Client: How does an antibody grip a site where a greasy helical patch is ringed by charged and polar groups?

Consultant: It has to cover the nonpolar surface while finding partners for the polar groups it buries. Here that site is on a SWIRM domain-containing protein from Amphimedon queenslandica. Every structure and outcome we discuss is computed, and no affinity is measured.

Client: The target sequence is: MCSTGKTKYSLTPLNITYSPGVEQLDHEEKQICSVHRILPDVYLHCKGVMIAESRKCGGKLRLMDARKLCRIDVNKTRKIYNHLVSKKLVQPPS

The starting antibody Fv is: VH: QVQLQQSDAELVKPGASVKISCKASGYTYTYVYMHWAKQKPEQGLEWIGYIFLHVGFAKYNEKFKGKATLTADKSSSTAYMQLNSLTSEDSAVYFCKRRGGAHWGQGTTLTVSS VL: DIQMTQSPASLSVSVGETVTITCRASENINDELAWYQQKQGKSPQLLVYAASSLADGVPSRFSGSGSGTQYSLKINSLQSEDFGSYYCQHSYDLPLTFGGGTRLEIK

In silico complex, binder last:
């Protein structure tokens, strides 16, 4: 894409078919990575560090701490975090 | 290149427990799922469950809940499967594999014999 | 649970023949299907993933096809090293069930 500039999250889904780590994702995670343009290995790293950090605090993790762990765009971090919360792999603070 | 090395064959008595190991080598990345499968002689394969190596999060085939317990040691890149209350029906070859199926351990033969 | 019905259970065939093995899933598995080859006394080896993608190092005489609930593995021009057992497995939902297997024997 010779003319592509900086883009927003409403862009076309990312083709992750041959990306490293894609075989480690379930179908929901593949959709998240594709739709939100998150590389599978980046997703898996963020998932791992978020769950590990939450275990230090009884399963709880603040989104702002998740941001520090992942060092990627805040909106992508939120998508990963929200997915992990929906799967009860981490809990938001009360 | 990932290689999965499983622990040696086991011969045990009914009622005992065993713990089978699966060590990944040539690989330092722990954000992967390790799966386990059972194969009785001249029979097909059964999926037992998986574990996410980095944190030890596991899911099981309902058929194996209570029979199998999956654990992991991320510092050594080793997954473990403990099988409890063994009977002759547990005699089988047990395999570990990475999710995706490209990497399998060599298998661990378990013989439960009186 | 998603059941995988694999057929045939066994085949006796000659070198050079073309073989087709099928798996039917009880529900749509959205191409999340793998095919494995297992030689006697050995671990299974991946042939095909994602229904139709050939694994690295697998000869082009192997191919996977299908969608939805119906999937096939085809072996063109069978070689003597191709005999053994073949299994499908879905990865769409838990539990990750295998097909019953196909034993491919050389005549």
């Amino acid at each position: 894409m010779c003319s592509t500039g900086k883009t927003k999250y409403s862009l076309t889904p990312l083709n992750i078919t041959y990306s490293p780590g894609v075989e480690q994702l379930d179908h929901e995670e593949k959709q998240i990575c594709s739709v939100h343009r998150i590389l599978p290995d980046v997703y898996l790293h963020c998932k791992g560090v978020m769950i590990a950090e939450s275990r230090k605090c009884g399963g709880k993790l603040r989104l702002m701490d998740a941001r520090k762990l992942c060092r990627i765009d805040v909106n992508k971090t939120r998508k990963i975090y929200n997915h992990l919360v929906s799967k009860k792999l981490v809990q938001p603070p009360s | 290149q990932v290689q999965l090395q499983q622990s040696d064959a086991e011969l045990v008595k009914p009622g005992a427990s065993v713990k089978i190991s699966c060590k990944a080598s040539g690989y330092t990345y722990t954000y992967v799922y390790m799966h386990w499968a059972k194969q009785k002689p001249e029979q097909g394969l059964e999926w037992i469950g998986y574990i996410f190596l980095h944190v030890g999060f596991a899911k099981y085939n309902e058929k194996f809940k209570g029979k199998a317990t999956l654990t992991a040691d991320k510092s050594s890149s080793t997954a473990y499967m403990q099988l409890n209350s063994l009977t002759s029906e547990d005699s089988a070859v047990y395999f570990c594999k990475r999710r995706g199926g490209a990497h399998w351990g060599q298998g661990t033969t378990l013989t439960v014999s009186s | 649970d998603i059941q995988m019905t694999q057929s045939p259970a066994s085949l006796s065939v000659s070198v050079g023949e073309t073989v087709t093995i099928t798996c039917r899933a009880s529900e749509n598995i959205n191409d999340e299907l793998a095919w494995y080859q297992q030689k006697q006394g050995k671990s299974p080896q991946l042939l095909v993933y994602a229904a139709s993608s050939l694994a690295d190092g697998v000869p082009s005489r192997f191919s996977g096809s299908g969608s939805g609930t119906q999937y096939s593995l085809k072996i063109n021009s069978l070689q003597s090293e191709d005999f053994g057992s073949y299994y499908c497995q879905h990865s769409y939902d838990l539990p990750l069930t295998f097909g019953g297997g196909t034993r491919l024997e050389i005549k």

Consultant: Numbering is sequential along each chain. H: and L: mark the binder's heavy and light chains, and unprefixed residues belong to the target. Each candidate is built on and compared with the incumbent, the best design so far.

Client: So if I introduce H:V55D in CDR-H2, does binding go down?

Consultant: Yes, it is predicted to drop sharply. The valine rests against A52, and its backbone hydrogen-bonds to R55. With aspartate, no reliable pose emerges. Even with an arginine nearby, a charge against that nonpolar surface is probably costly.

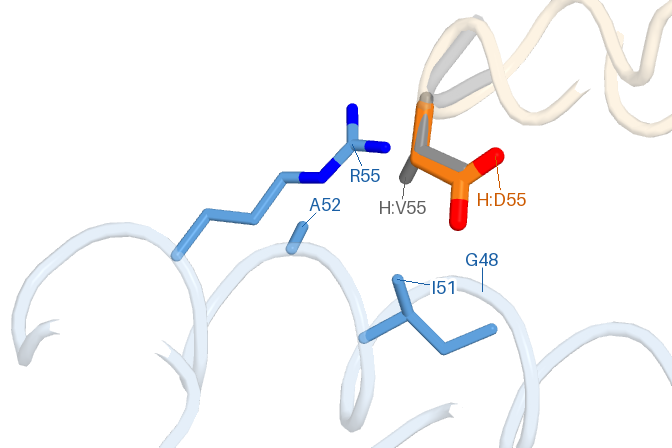
H:V55D, overlaid on the earlier pose near G48, I51, A52 and R55, with the old side chain gray, the new one orange and the target's residues blue. Each close-up shows one of several predicted models, with close polar atoms joined by dashes; the text counts only contacts that most of the models share.

Client: How would binding shift if the binder took on L:L96W in CDR-L3?

Consultant: It would probably strengthen, and this becomes the incumbent. Neither side chain keeps a steady hold on the target, so contacts don't explain the gain. The larger ring might brace the loops from within the antibody.

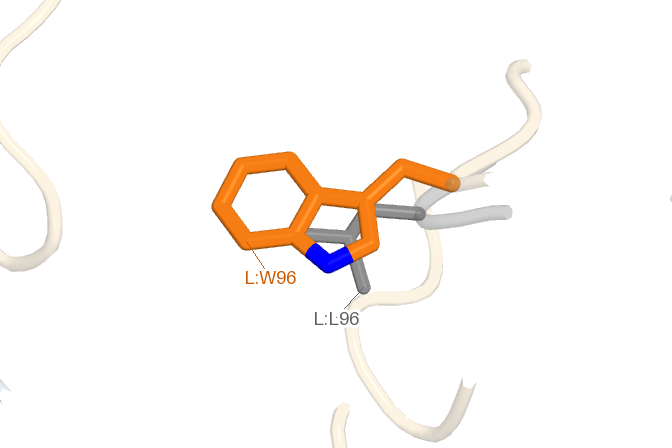
L:L96W, with no target residue close enough to draw.

Client: Would H:Y29W with H:Y31D, both in CDR-H1, help or hurt?

Consultant: Hurt, and badly, by prediction. H:Y29 only grazes D41 and L44, but H:Y31 lies against L44, H45 and G48 and hydrogen-bonds to H45. The candidate has no dependable pose. Losing that ring is a plausible cause, though the replacements can't be judged separately.

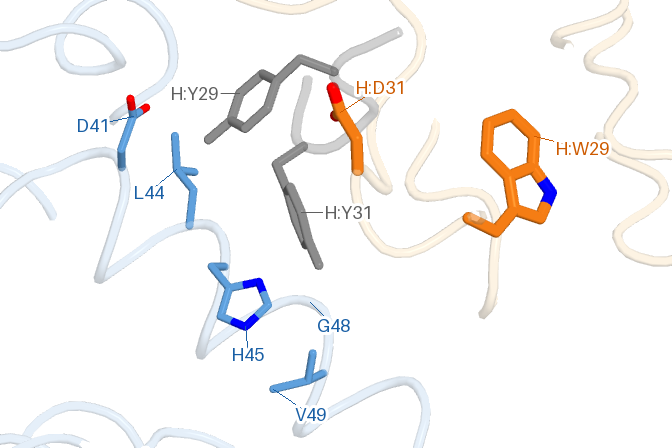
H:Y29W and H:Y31D near D41, L44, H45, G48 and V49.

Client: How should H:F52W in CDR-H2 rank against the incumbent?

Consultant: Far below it in predicted binding. The phenylalanine just brushes L44 and G48, while tryptophan presses on K47 and G48. L:E32 gains a salt bridge to K30 and L:D93 reaches H27, but H:V32 leaves Q24. The added contacts don't account for the drop.

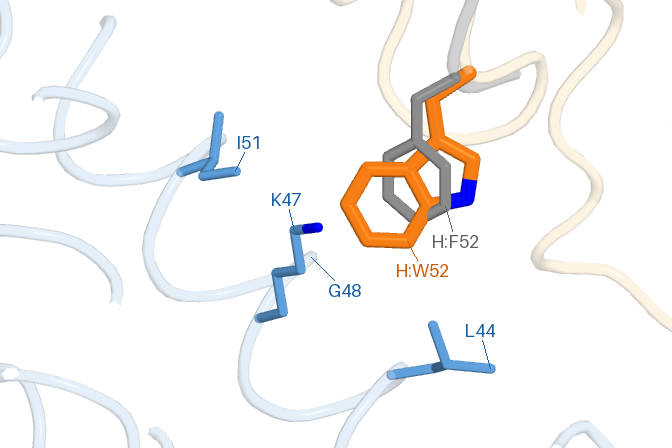
H:F52W near L44, K47, G48 and I51.

Client: Give me a call on H:G100A in CDR-H3: keep, cut, or indifferent?

Consultant: Cut; modelled binding worsens greatly. The glycine scarcely meets E23, yet one added methyl leaves the pose uncertain. The loop may need glycine's backbone freedom, or there may be no room for a side chain.

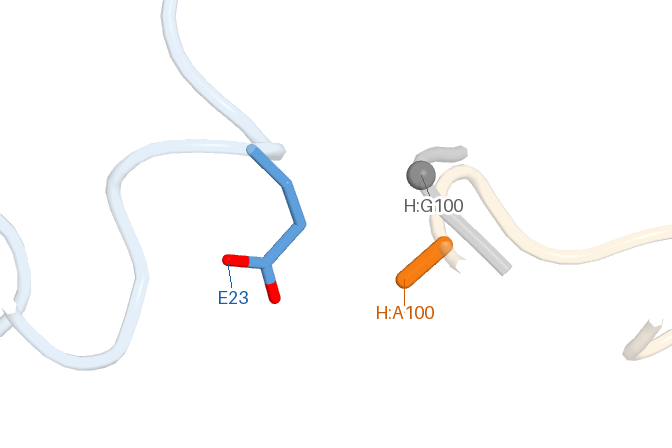
H:G100A, overlaid on the earlier pose beside E23.

Client: What does H:G100R, together with L:N30Y in CDR-L1, do to affinity?

Consultant: It lowers predicted affinity severely. The original residues make only glancing contact, with E23 and H27 respectively. Arginine could in principle pair with E23, but no credible pose forms. That fits a need for glycine, although the tyrosine may contribute.

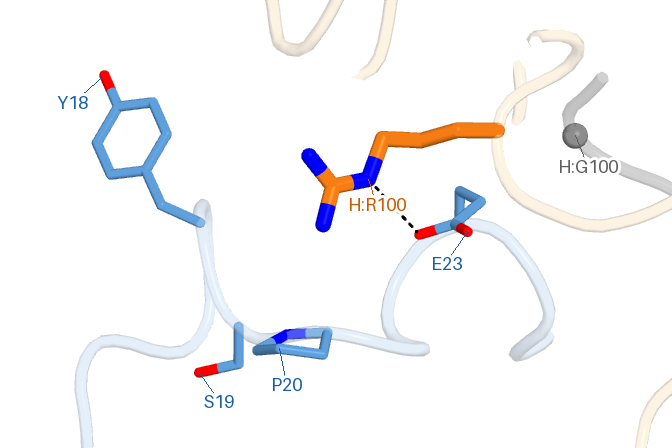
H:G100R near Y18, S19, P20 and E23.

Client: If I introduce H:Y31V with L:N30Y, does binding go down?

Consultant: Yes, a steep fall is predicted, again without a trustworthy pose. Valine lacks both the ring that covers L44, H45 and G48 and the hydroxyl for bonding to H45. I suspect that loss, but the light-chain replacement beside H27 clouds the attribution.

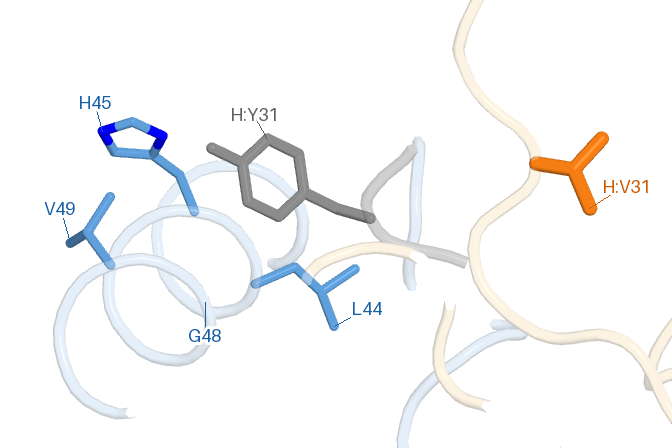
H:Y31V, overlaid on the earlier pose near L44, H45, G48 and V49.

Client: How would binding shift with H:F57L in CDR-H2?

Consultant: It would probably strengthen greatly, so this is the new incumbent, retaining L:L96W. Both side chains sit against L89, and H:R99 actually loses a hydrogen bond to the L25 backbone. The contacts offer no clear reason, but a smaller, flexible hydrophobe may seat better than a rigid ring.

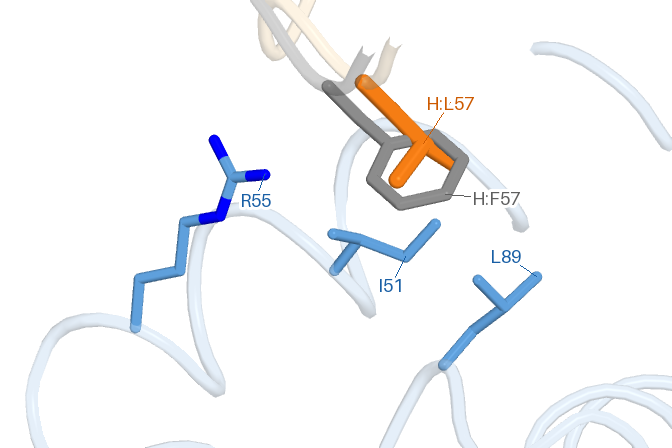
H:F57L near I51, R55 and L89.

Client: Would H:F52W help or hurt on this background?

Consultant: Hurt, according to the prediction. Tryptophan extends the contact from G48 to L44 and K47, H:Y29 reaches G21, and H:R98 forms a salt bridge with E23. However, H:Y31 comes off G48, H:V32 off Q24 and H:V55 off I51. The bulkier ring seems to rearrange its neighbours without a net benefit.

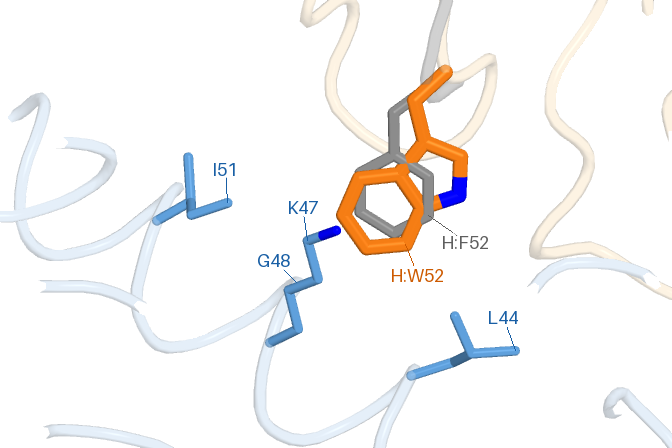
H:F52W near L44, K47, G48 and I51.

Client: Where should H:L57Y plus H:R98F in CDR-H3 rank?

Consultant: Far below the incumbent in computed binding. Tyrosine still meets L89, and neither residue at H:98 has a lasting target contact, but the pose moves and H:H54 leaves G48. Restoring a ring at H:57 or removing the arginine's charge could be responsible.

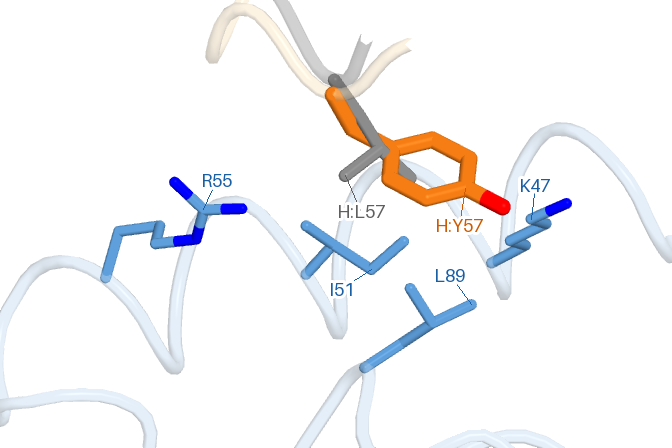
H:L57Y near K47, I51, R55 and L89.

Client: Your call on H:Y33F in CDR-H1 with L:N30G?

Consultant: Cut; predicted binding is much worse. H:Y33 hydrogen-bonds to K47 and, through its backbone, to Q24, and phenylalanine keeps neither bond. The binder shifts, giving up contacts with L44, Q24 and G48 while H:Y31 picks up V49. The missing hydroxyl is my suspect, since L:30 has no steady contact before or after, but glycine could also loosen that loop.

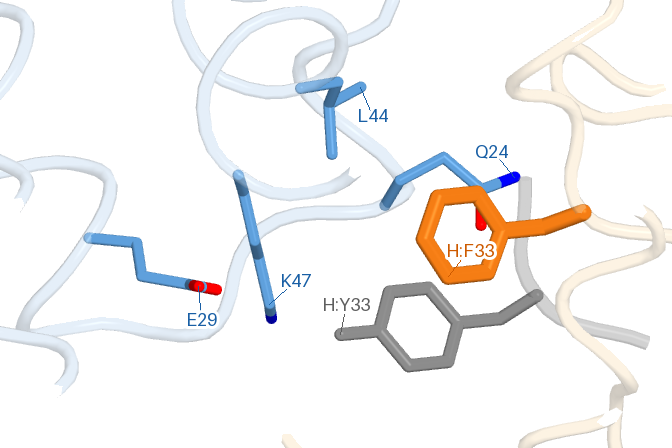
H:Y33F near Q24, E29, L44 and K47.

Client: What does H:Y29V alone do to affinity?

Consultant: It lowers it substantially in the model. The tyrosine only skims D41, valine makes no persistent contact, and H:Y31 loses G48. So little contact hardly explains so large a drop; perhaps the tyrosine also supports the shape of CDR-H1.

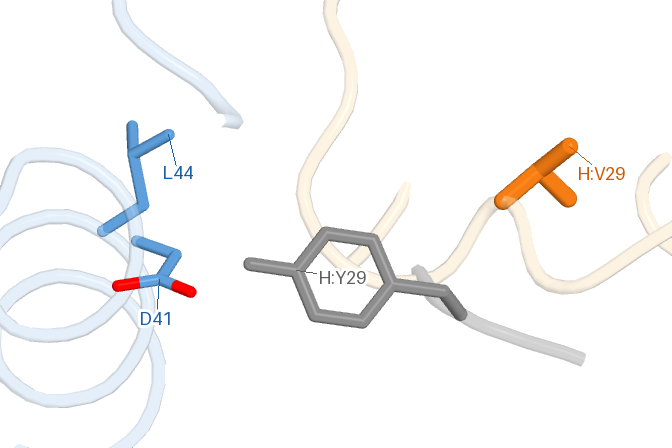
H:Y29V near D41 and L44.

Client: If I introduce H:V32I in CDR-H1 and H:R99S in CDR-H3, does binding go down?

Consultant: Yes, it is expected to drop a long way. Isoleucine barely reaches Q24, where valine sits snugly. Serine keeps the packing on Q24 and the bond from its own backbone, but loses arginine's contact with E23 and its bond to the Q24 backbone. H:R98 gains a salt bridge to E23, apparently too little compensation. Either replacement could be at fault.

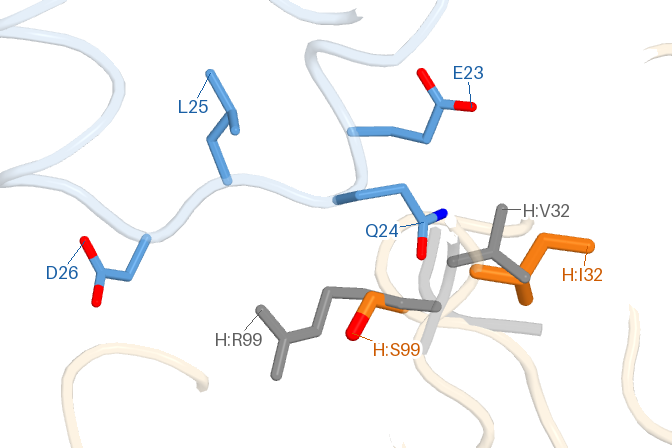
H:R99S and H:V32I near E23, Q24, L25 and D26.

Client: How would binding shift with H:F52W and H:H54F together in CDR-H2?

Consultant: It would probably strengthen, and both join the incumbent. Tryptophan covers L44, K47 and G48, while phenylalanine adds H45 to the histidine's contact with G48. H:Y29 now lies against G21 and Q24 and hydrogen-bonds to the G21 backbone. H:Y31, H:V32 and H:V55 lose the same contacts as with tryptophan alone on this background, so those losses are tolerable.

That comparison shows H:H54F making the difference when tryptophan is present, perhaps because a less polar ring suits the helix face. Whether it needs the tryptophan is unknown.

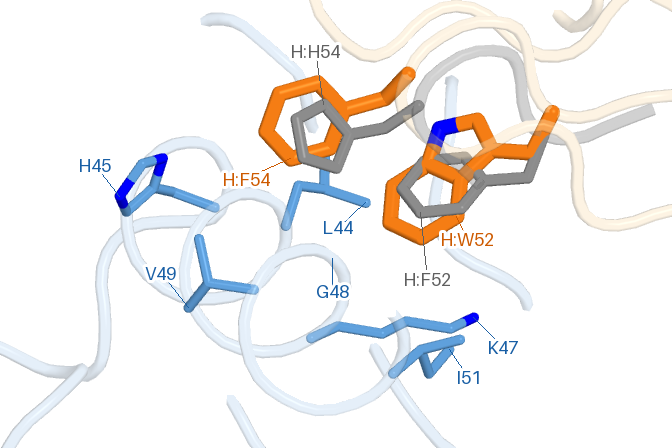
H:F52W and H:H54F near L44, H45, K47, G48, V49 and I51.

Client: Would H:L57D help or hurt?

Consultant: Hurt, the prediction says. Aspartate trades the contact with L89 for a salt bridge to R55, while H:Y29 loses its bond to G21 and H:F54 slips off H45. An ion pair must pay for shedding water, and it probably returns less here than leucine's nonpolar packing.

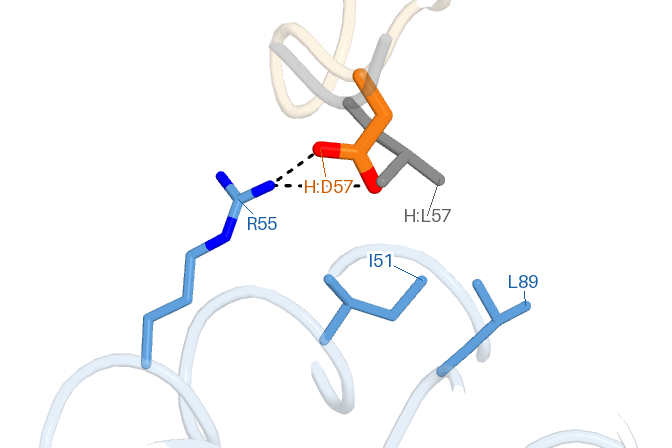
H:L57D near I51, R55 and L89.

Client: How should L:S53K in CDR-L2 rank?

Consultant: About level with the incumbent in predicted binding, so it is not carried forward. Neither serine nor lysine engages the target steadily, and the new charge presumably stays in water.

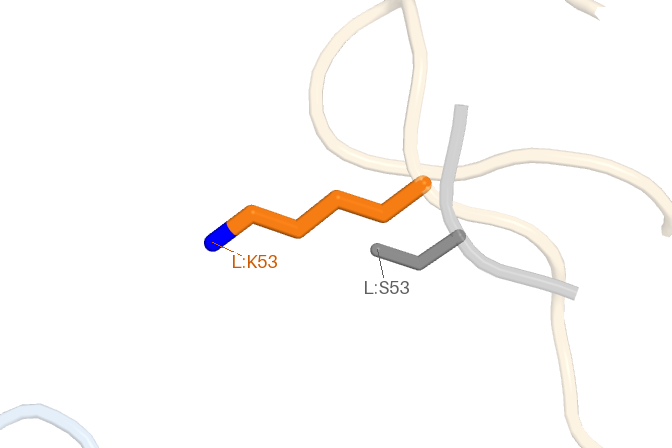
L:S53K, with no target residue close enough to draw.

Client: Which design comes out best overall?

Consultant: The one carrying L:L96W, H:F57L, H:F52W and H:H54F. It has a confidently modelled interface and is predicted to bind far better than the start.

Its sequence is: VH: QVQLQQSDAELVKPGASVKISCKASGYTYTYVYMHWAKQKPEQGLEWIGYIWLFVGLAKYNEKFKGKATLTADKSSSTAYMQLNSLTSEDSAVYFCKRRGGAHWGQGTTLTVSS VL: DIQMTQSPASLSVSVGETVTITCRASENINDELAWYQQKQGKSPQLLVYAASSLADGVPSRFSGSGSGTQYSLKINSLQSEDFGSYYCQHSYDLPWTFGGGTRLEIK

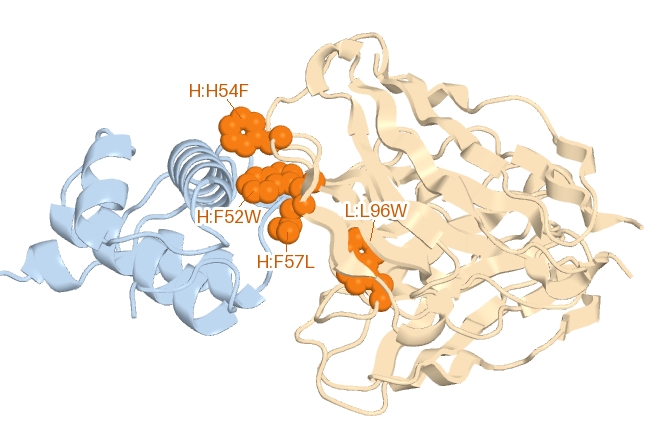
The whole final complex, with the target pale blue, the binder pale orange and the side chains that differ from the start as orange spheres.

Client: What does this target want from a binder?

Consultant: The predictions favor aromatic cover on the helix from L44 to G48, supplied by H:Y31 and the pair H:W52 and H:F54. Glycine has no side chain, so G48 probably leaves room for rings to lie close. Alongside, they favor modest aliphatic residues: valine at H:55, and leucine at H:57 against L89.

The polar rim appears to want hydrogen bonds, from H:Y29 to G21 and D41, H:Y31 to H45, H:Y33 to Q24 and K47, and H:R99 to the backbone from E23 to L25. Some of that evidence comes only from paired replacements. The light chain offers L:Y92 against H27, and tryptophan is favored at L:96, seemingly for an indirect reason.

The predictions argue against aspartate at H:55 or H:57, shrinking H:Y29, replacing glycine at H:100, and using H:W52 while H:54 remains histidine.